Biochemist: What are we starting from? I have these two sequences.

The target, KDO 8-P phosphatase from Alphaproteobacteria: MSIEENKRTLRPLGPDPVFRRIRLLCCDVDGVLTDGGLYFDRNGIAMLRFHVRDGHGLKSVMAAGIEICFISQSRNEIISARATALGVRHCYTGVDDKLEPVLELARRGGYGLDSVCHIADDLNDLTLLRAVGVAVTVPSSCLEVRQHCHFMTSADGGRGAVRELCDAILVSWDL

The starting minibinder, 63 residues long: MEDYVIDVDDFEKLRKVLGMKDFDFSNIPFKSDDEEYIPFNKKNKTFFLIKKDDGKLFIRKLN

Here is the predicted structure of the unmutated complex.
Amino acid sequence: MSIEENKRTLRPLGPDPVFRRIRLLCCDVDGVLTDGGLYFDRNGIAMLRFHVRDGHGLKSVMAAGIEICFISQSRNEIISARATALGVRHCYTGVDDKLEPVLELARRGGYGLDSVCHIADDLNDLTLLRAVGVAVTVPSSCLEVRQHCHFMTSADGGRGAVRELCDAILVSWDL
Amino acid sequence: MEDYVIDVDDFEKLRKVLGMKDFDFSNIPFKSDDEEYIPFNKKNKTFFLIKKDDGKLFIRKLN
């Protein structure tokens, strides 16, 4: 008997009662907080591009008492600099197994993965997306990622996707 | 520690602030005021936050 519980019906992101239990918002970085681009000048200076409104959204969610976590396979030092600039205290870079640090963070906070929301765009996040209570993706994600998510943002990664999610969470807490 | 506000086309001052003699800011694709960039100067291990608003660049040294 094939289990329909592994099949998710992807919906456009909007306010939803499920967000009321969220204690941790976990974000992939590349293709979510950024547009997936890595920018260099001819002197080899690396840059990442972020969205200003994502930063505002993340600060608002933290002010409401929800923890934020950045988690990335990338070792790019700019990711930690972004976390510090926003006051994000949980930043994991160079991580091959994204589930392990998120599970430990939830354990320390006294909640389970059903209270975790994760937003991601790529296959290296599938294990975490399947495990969290709310899985969110962006329009640029592939079909396989979408099949394991509950919601998809209207805005793409690096173009306000994370702000859109922050707003949905905060509106849901006011309902 | 220091915040800078410079005109978007004042490339000489931008290069001095970032410590990057040959940096050509005209090639950075600022498409809207909703963008911000974090360049990393590997030589100095320095991060800056740059955003554009109304013809000005707002620059903050992060470390």

Where do they meet?

Structural biologist: Binder residues 34 to 40 run alongside a target strand, making backbone hydrogen bonds to its Ala46, Leu48, Phe50 and Val52. Binder Tyr37 and Pro39 lie against target Met47, while binder Ile38, Phe40 and Phe47 reach the target helix carrying Ile78. Binder Glu35 and Glu36 form salt bridges with target Arg49 and Arg82, respectively. All the structures and effects on binding here are computed, and none has been tested by experiment. Each design is compared with the parent sequence, the best one up to that point.

Biochemist: What does D22E do in the binder?

Structural biologist: Predicted affinity is essentially unchanged, so the parent sequence stays. Asp22 only grazes target Asn43, whereas Glu22 makes a backbone hydrogen bond with it, and binder Phe23 gains contact with target Ile45. These peripheral gains seem to count for little.

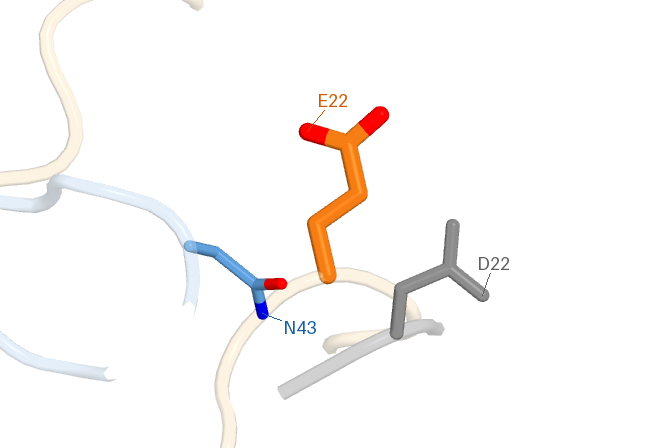
D22E beside target Asn43, with the old binder overlaid on the new pose, the old side chain gray, the new one orange and target residues blue. Each close-up shows one of several predicted models, with close polar atoms joined by dashes; the text counts only contacts that most of the models share.

Biochemist: And K31D?

Structural biologist: It is expected to enhance affinity greatly, and this design becomes the parent sequence. Neither side chain touches the target steadily, so contacts don't explain the gain. Swapping a positive charge for a negative one may suit a site rich in arginine.

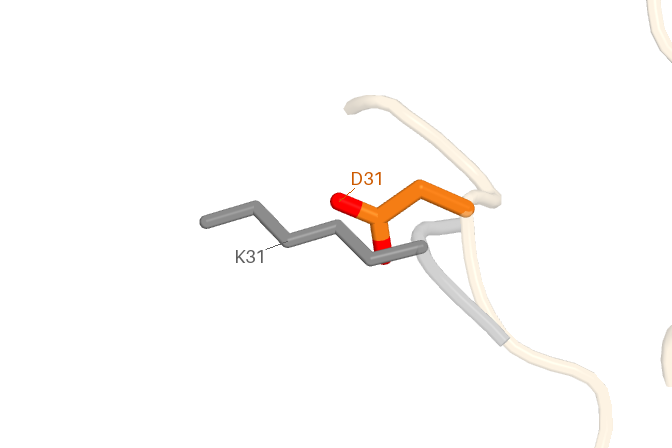
K31D, with no target residue near enough to be drawn.

Biochemist: How about D34T with E36R?

Structural biologist: The pair is expected to hurt badly and is dropped. In the parent sequence, Asp34 rests on target His51 and Glu36 pairs with target Arg82. The new design has no reliable placement on the target. Arginine facing arginine could be repulsive, though the two edits can't be separated.

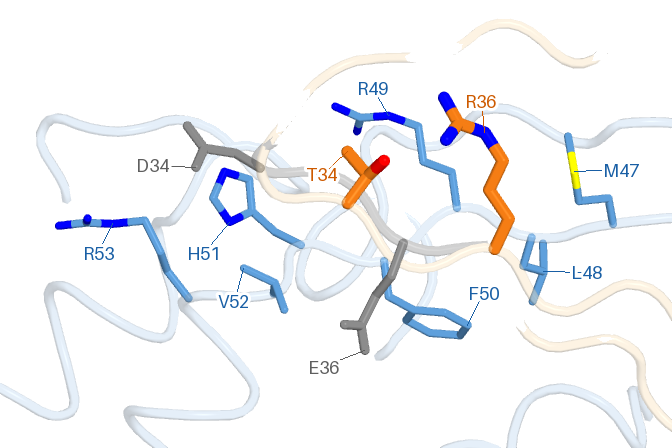
E36R and D34T beside the target stretch from Met47 to Arg53.

Biochemist: What happens with D22K and E35A?

Structural biologist: This design is far inferior by the score and is set aside. Asp22 and Glu35 bridge to target Arg42 and Arg49 in the parent sequence. Both acids go, a positive charge arrives, and the binding mode becomes uncertain. Lost charge pairing may matter, but neither edit can be singled out.

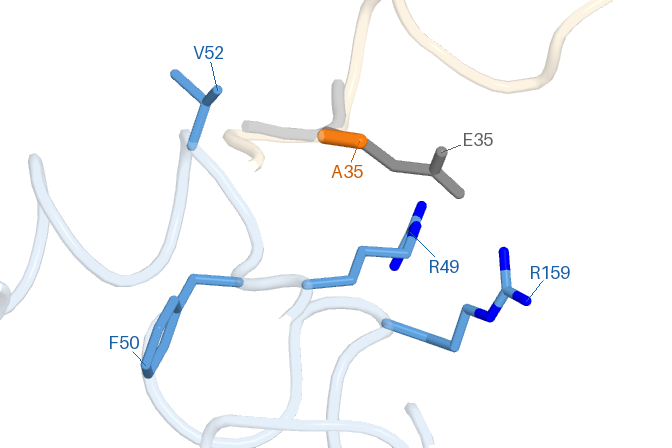
E35A with target Arg49, Phe50, Val52 and Arg159.

Biochemist: And K42H alone?

Structural biologist: Here it is expected to reduce affinity sharply, so the parent sequence stands. Lys42 lies against target Asn43 and hydrogen-bonds to its backbone. With histidine, no dependable complex emerges, leaving no new contacts to explain the drop.

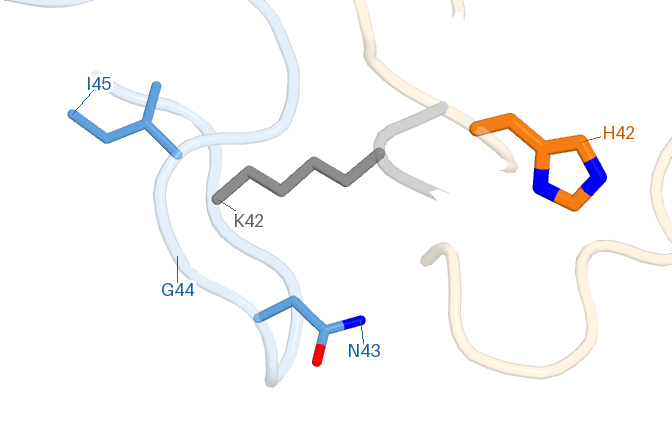
K42H overlaid on the earlier design's pose, near target Asn43, Gly44 and Ile45.

Biochemist: What about D34E with I38F?

Structural biologist: Together they are expected to hurt, and neither is kept. Glu34 adds a hydrogen bond to target His51 and a salt bridge to target Arg53. Phe38 retains isoleucine's contacts with target Phe50, Ile78, Ala81 and Arg82, and also reaches Ala85. The extra contacts don't account for a loss, although the ring may fit poorly between strand and helix.

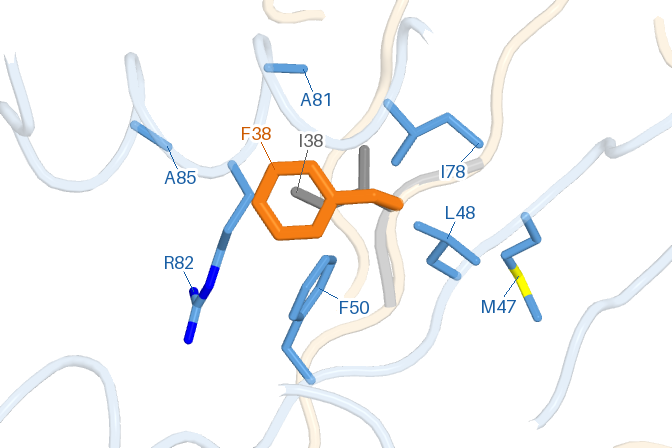
I38F among target Leu48, Phe50, Ile78, Ala81, Arg82 and Ala85.

Biochemist: How do Y37W and P39A fare?

Structural biologist: They are expected to enhance affinity, and both enter the parent sequence. Tyr37 touches target Met47 and Arg49, and the larger Trp37 extends this to target Tyr39 and Leu48. Ala39 keeps proline's contact with Met47. Binder Phe25 and Phe30 also settle against that methionine, and binder Pro29 against target Tyr39. A fuller hydrophobic cluster is a plausible reason, and alanine may suit a strand better than proline, but the credit is shared.

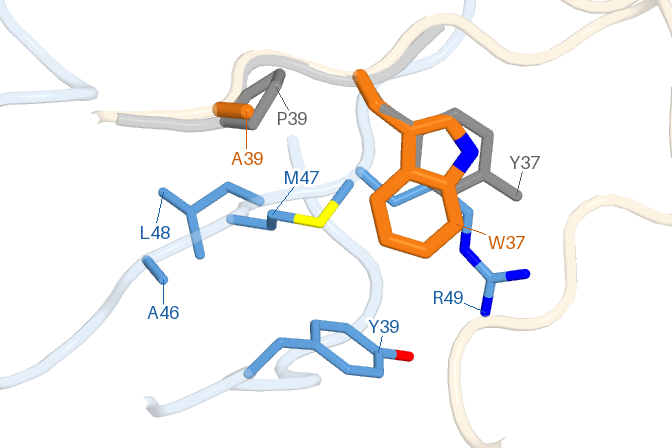
Y37W and P39A with target Tyr39, Ala46, Met47, Leu48 and Arg49.

Biochemist: What of F23W with E36M?

Structural biologist: That design is inferior by the score and isn't retained. Trp23 adds contact with target Tyr39, while binder Pro29 loses it. Met36 still lies against target Phe50, Val52 and Arg82 but cannot make glutamate's salt bridge, which may be the cost.

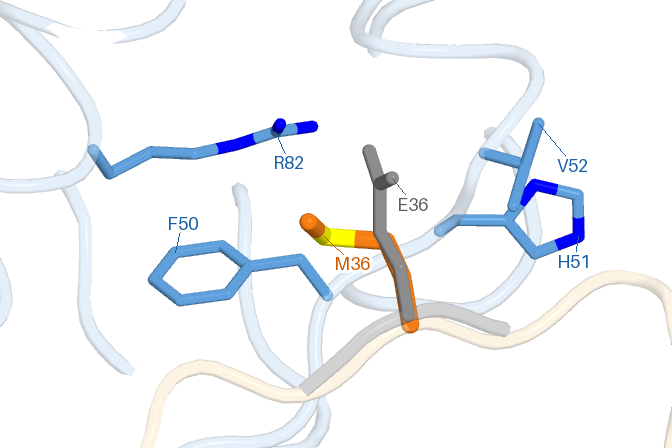
E36M beside target Phe50, His51, Val52 and Arg82.

Biochemist: And D22S, E36Y and I38M together?

Structural biologist: A large reduction in affinity is expected, so all three are discarded. Ser22 gives up the salt bridge to target Arg42, and Tyr36 replaces the one to target Arg82 with a hydrogen bond. Met38 touches the same residues as isoleucine. Binder Glu35 gains a bridge to target Arg159, but that apparently can't offset losing two acids and putting a more flexible side chain at 38.

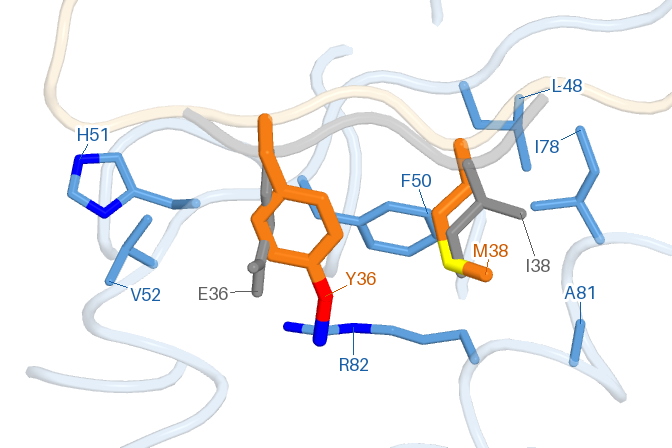
I38M and E36Y with target Phe50, Val52, Ile78, Ala81 and Arg82.

Biochemist: What about combining E35A, F40L and K42H?

Structural biologist: The combination is expected to help and becomes the parent sequence. Ala35 still touches target Arg49, without the salt bridge. Leu40 keeps the backbone bond to target Ala46 and the contact with Ile78, but leaves Glu77. Where Lys42 only touches target Asn43, His42 also meets Gly44 and Ala46 and hydrogen-bonds to Asp41 and the Ile45 backbone.

That closer fit to the target's turn may drive the gain, though no edit is isolated. Both E35A and K42H appear in earlier designs that fare badly, so their effects seem to depend on the surrounding sequence.

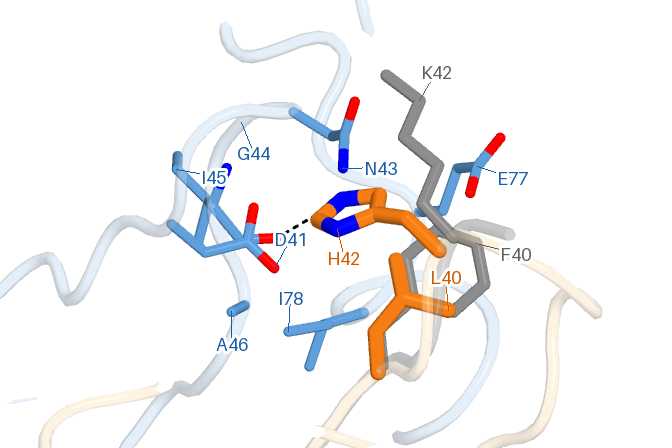
F40L and K42H with target Asp41, Asn43 to Ala46, Glu77 and Ile78.

Biochemist: How do M20V, D34A and L40M compare?

Structural biologist: They are expected to reduce affinity and are left out. Val20 meets target Ile45, where Met20 only brushes Ala46, and Met40 adds contact with target Glu77. Ala34 keeps the backbone bond to target Val52 but loses the salt bridge to Arg53. That may contribute, though small shifts at binder Phe23 and His42 further blur the cause.

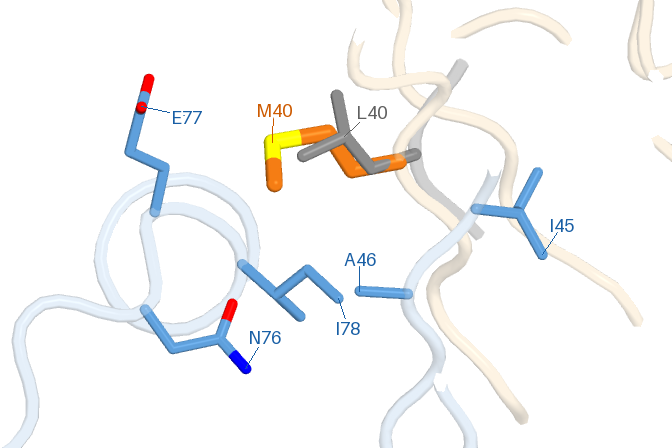
L40M near target Ile45, Ala46, Asn76, Glu77 and Ile78.

Biochemist: And D33G, D34W and E36D?

Structural biologist: By the score this design is inferior, so the parent sequence remains. Gly33 loses a faint contact with target Val52, and Asp36 preserves glutamate's contacts, including the bridge to target Arg82. The clearest change is at Trp34, which loses target His51, the Arg53 bridge and the Val52 backbone bond. The end of the strand pairing probably loosens.

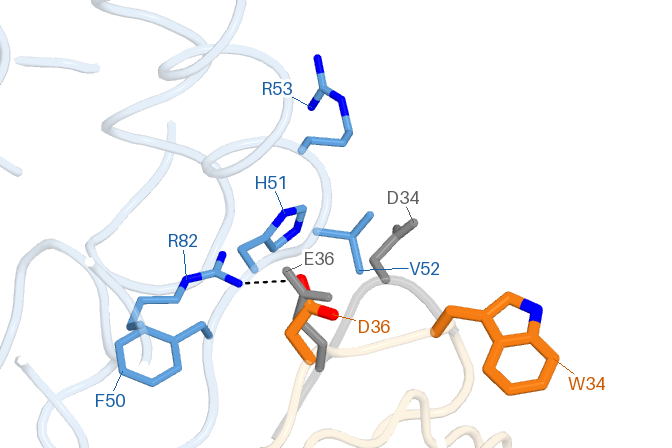
E36D and D34W with target Phe50, His51, Val52, Arg53 and Arg82.

Biochemist: What do S32D and K43E do?

Structural biologist: They make no clear difference to predicted affinity and aren't adopted. Asp32 turns a glancing contact with target Arg49 into a salt bridge, while binder position 43 has no stable contact either way. More negative charge is not automatically a gain.

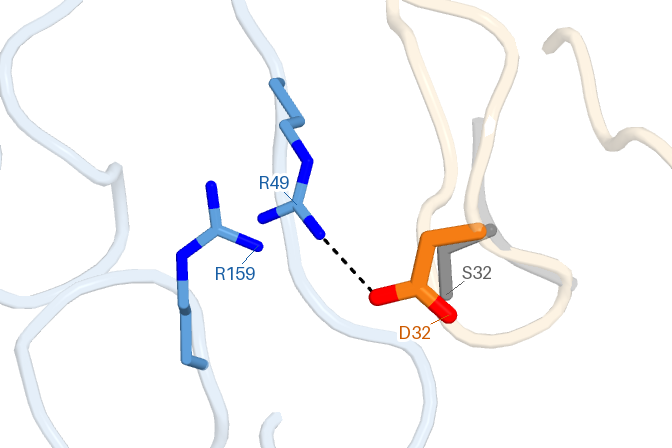
S32D with target Arg49 and Arg159.

Biochemist: And N27S?

Structural biologist: It is about level by the score, leaving the parent sequence as it is. Asparagine and serine both just skim target Tyr39, so little seems to rest on this side chain.

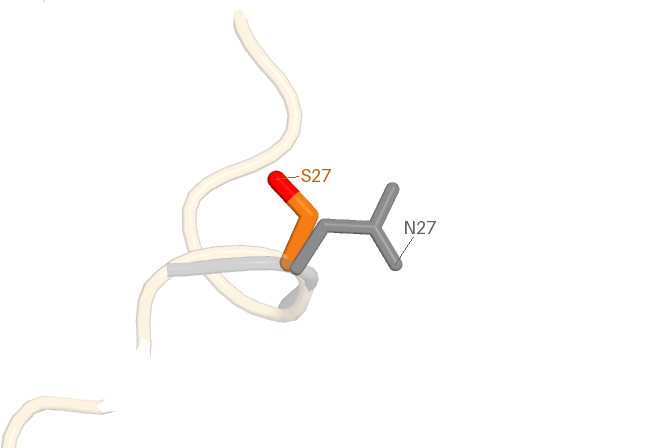
N27S, with no target residue close enough to show.

Biochemist: What about A35I?

Structural biologist: This edit is expected to hurt severely and is rejected. Ala35 sits against target Arg49, but with isoleucine the binder has no trustworthy position. Since glutamate is accommodated here, length alone is an unlikely cause. A branched, hydrophobic side chain may be awkward beside the arginine.

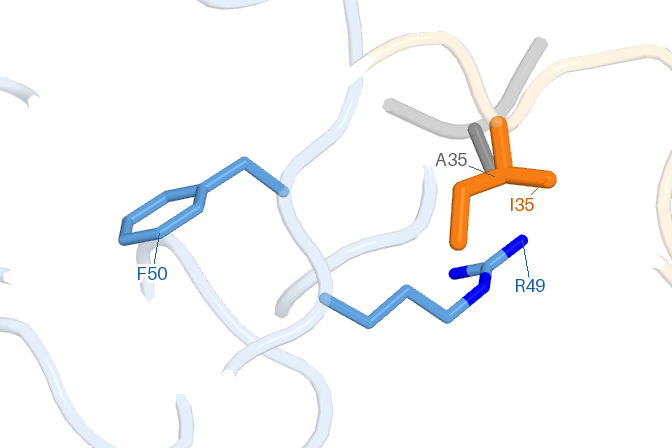
A35I beside target Arg49 and Phe50.

Biochemist: How does F11Y with D34E turn out?

Structural biologist: The expected effect is neutral, and the parent sequence is kept. Binder position 11 makes no lasting target contact with either ring. Glu34 preserves aspartate's interactions and adds packing against target Val52, while binder Glu36 loses some against target Arg82. Either acid seems acceptable at 34, which hints that Phe38 is the liability in the earlier pairing.

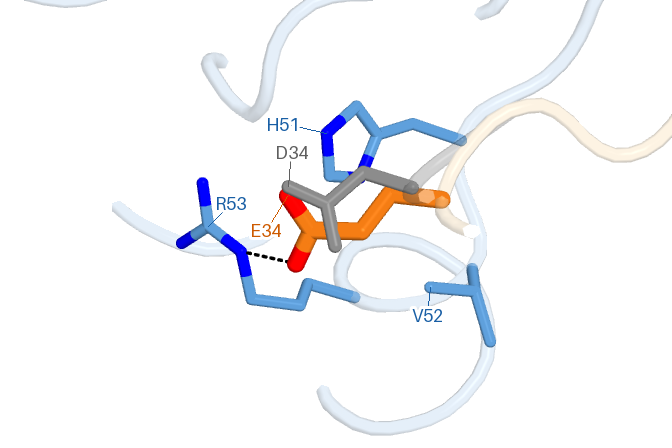
D34E with target His51, Val52 and Arg53.

Biochemist: And F30P with K51R?

Structural biologist: Affinity is expected to fall, so neither is carried forward. Pro30 loses phenylalanine's contact with target Met47, and Arg51 gains only a light touch on target Val52. Binder Glu36 also loses packing against target Phe50 and Arg82. Thinning the cluster around Met47 is a reasonable, unproven explanation.

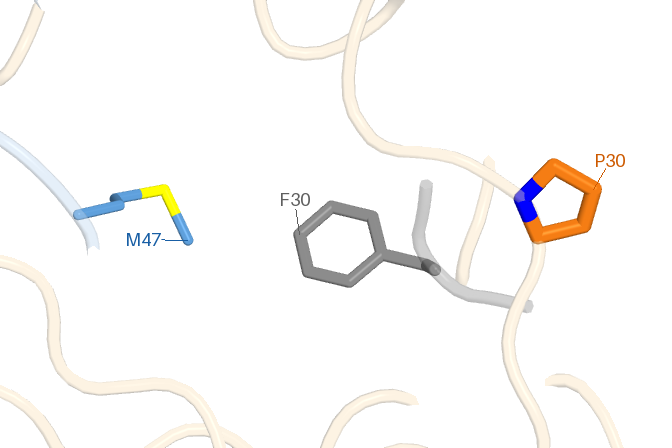
F30P near target Met47.

Biochemist: What happens with D34S, A35K and E36Q?

Structural biologist: The design is greatly inferior by the score and is abandoned. It removes the acids that pair with target Arg53 and Arg82 and puts lysine at the position facing target Arg49. No convincing arrangement is predicted, plausibly because the charges no longer match.

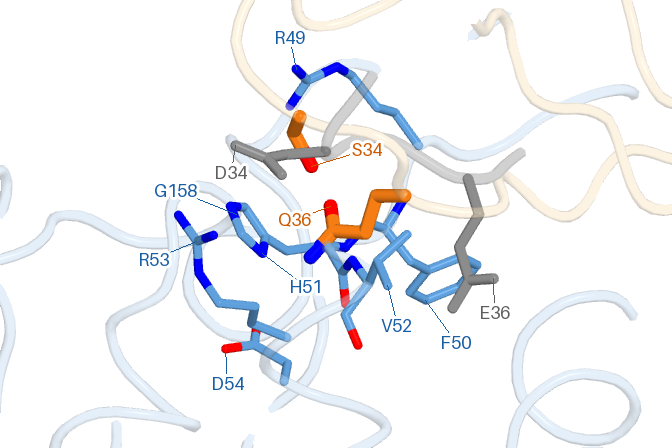
E36Q and D34S overlaid on the earlier design's pose, beside target Arg49 to Asp54.

Biochemist: And I28A with D34E?

Structural biologist: Predicted affinity stays about the same, and the parent sequence holds. Ala28 keeps contact with target Met47 but loses Tyr39, and binder Trp37 loses target Tyr39 and Leu48. Glu34 keeps its backbone bond but lacks the bridge to target Arg53 here, while binder Asp22 gains contact with target Arg42. Those lost contacts appear individually dispensable.

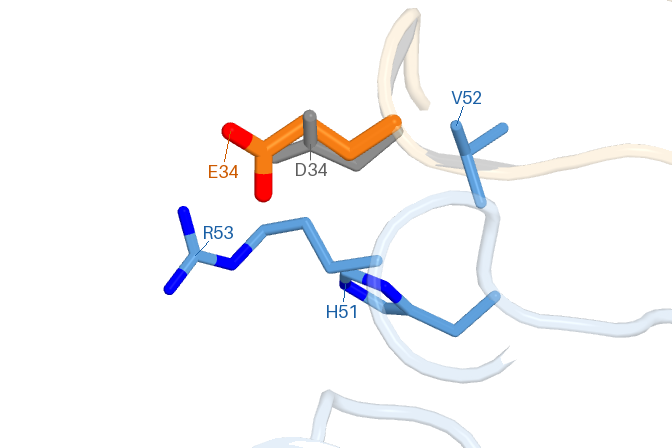
D34E alongside target His51, Val52 and Arg53.

Biochemist: Which design comes out best overall?

Structural biologist: The one carrying K31D, E35A, Y37W, P39A, F40L and K42H. It is far superior to the start by the score, with a confidently predicted interface. In this model Asp31 does form a salt bridge with target Arg49, which may help explain why that edit is favored.

Its sequence is: MEDYVIDVDDFEKLRKVLGMKDFDFSNIPFDSDDAEWIALNHKNKTFFLIKKDDGKLFIRKLN

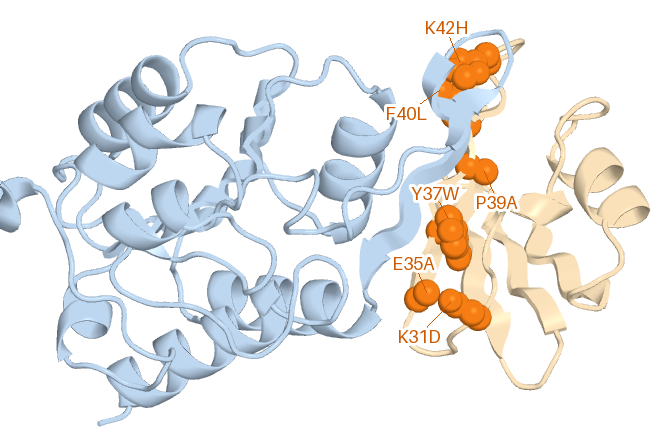
The whole final complex, with the target pale blue, the binder pale orange and side chains that differ from the start as orange spheres.

Biochemist: So what does this target want from a binder?

Structural biologist: The predictions favor a strand paired with the target's Ala46 to Val52, through the backbone of binder positions 34, 36, 38 and 40. Around target Met47 they favor a hydrophobic cluster, with tryptophan at binder position 37, alanine at 39 and loop phenylalanines, including Phe30. Binder Ile38, Leu40 and Phe47 cover the target helix around Ile78, and in this setting His42 fits the target's turn.

They also favor well-placed acids: binder Asp31 near target Arg49, aspartate or glutamate at 34 near Arg53, and glutamate at 36 for Arg82. They disfavor isoleucine at 35, and designs that remove the acid at 34 or 36, add positive charge along that strand, or replace Ile38 or Phe30, although most of that evidence comes from combined edits.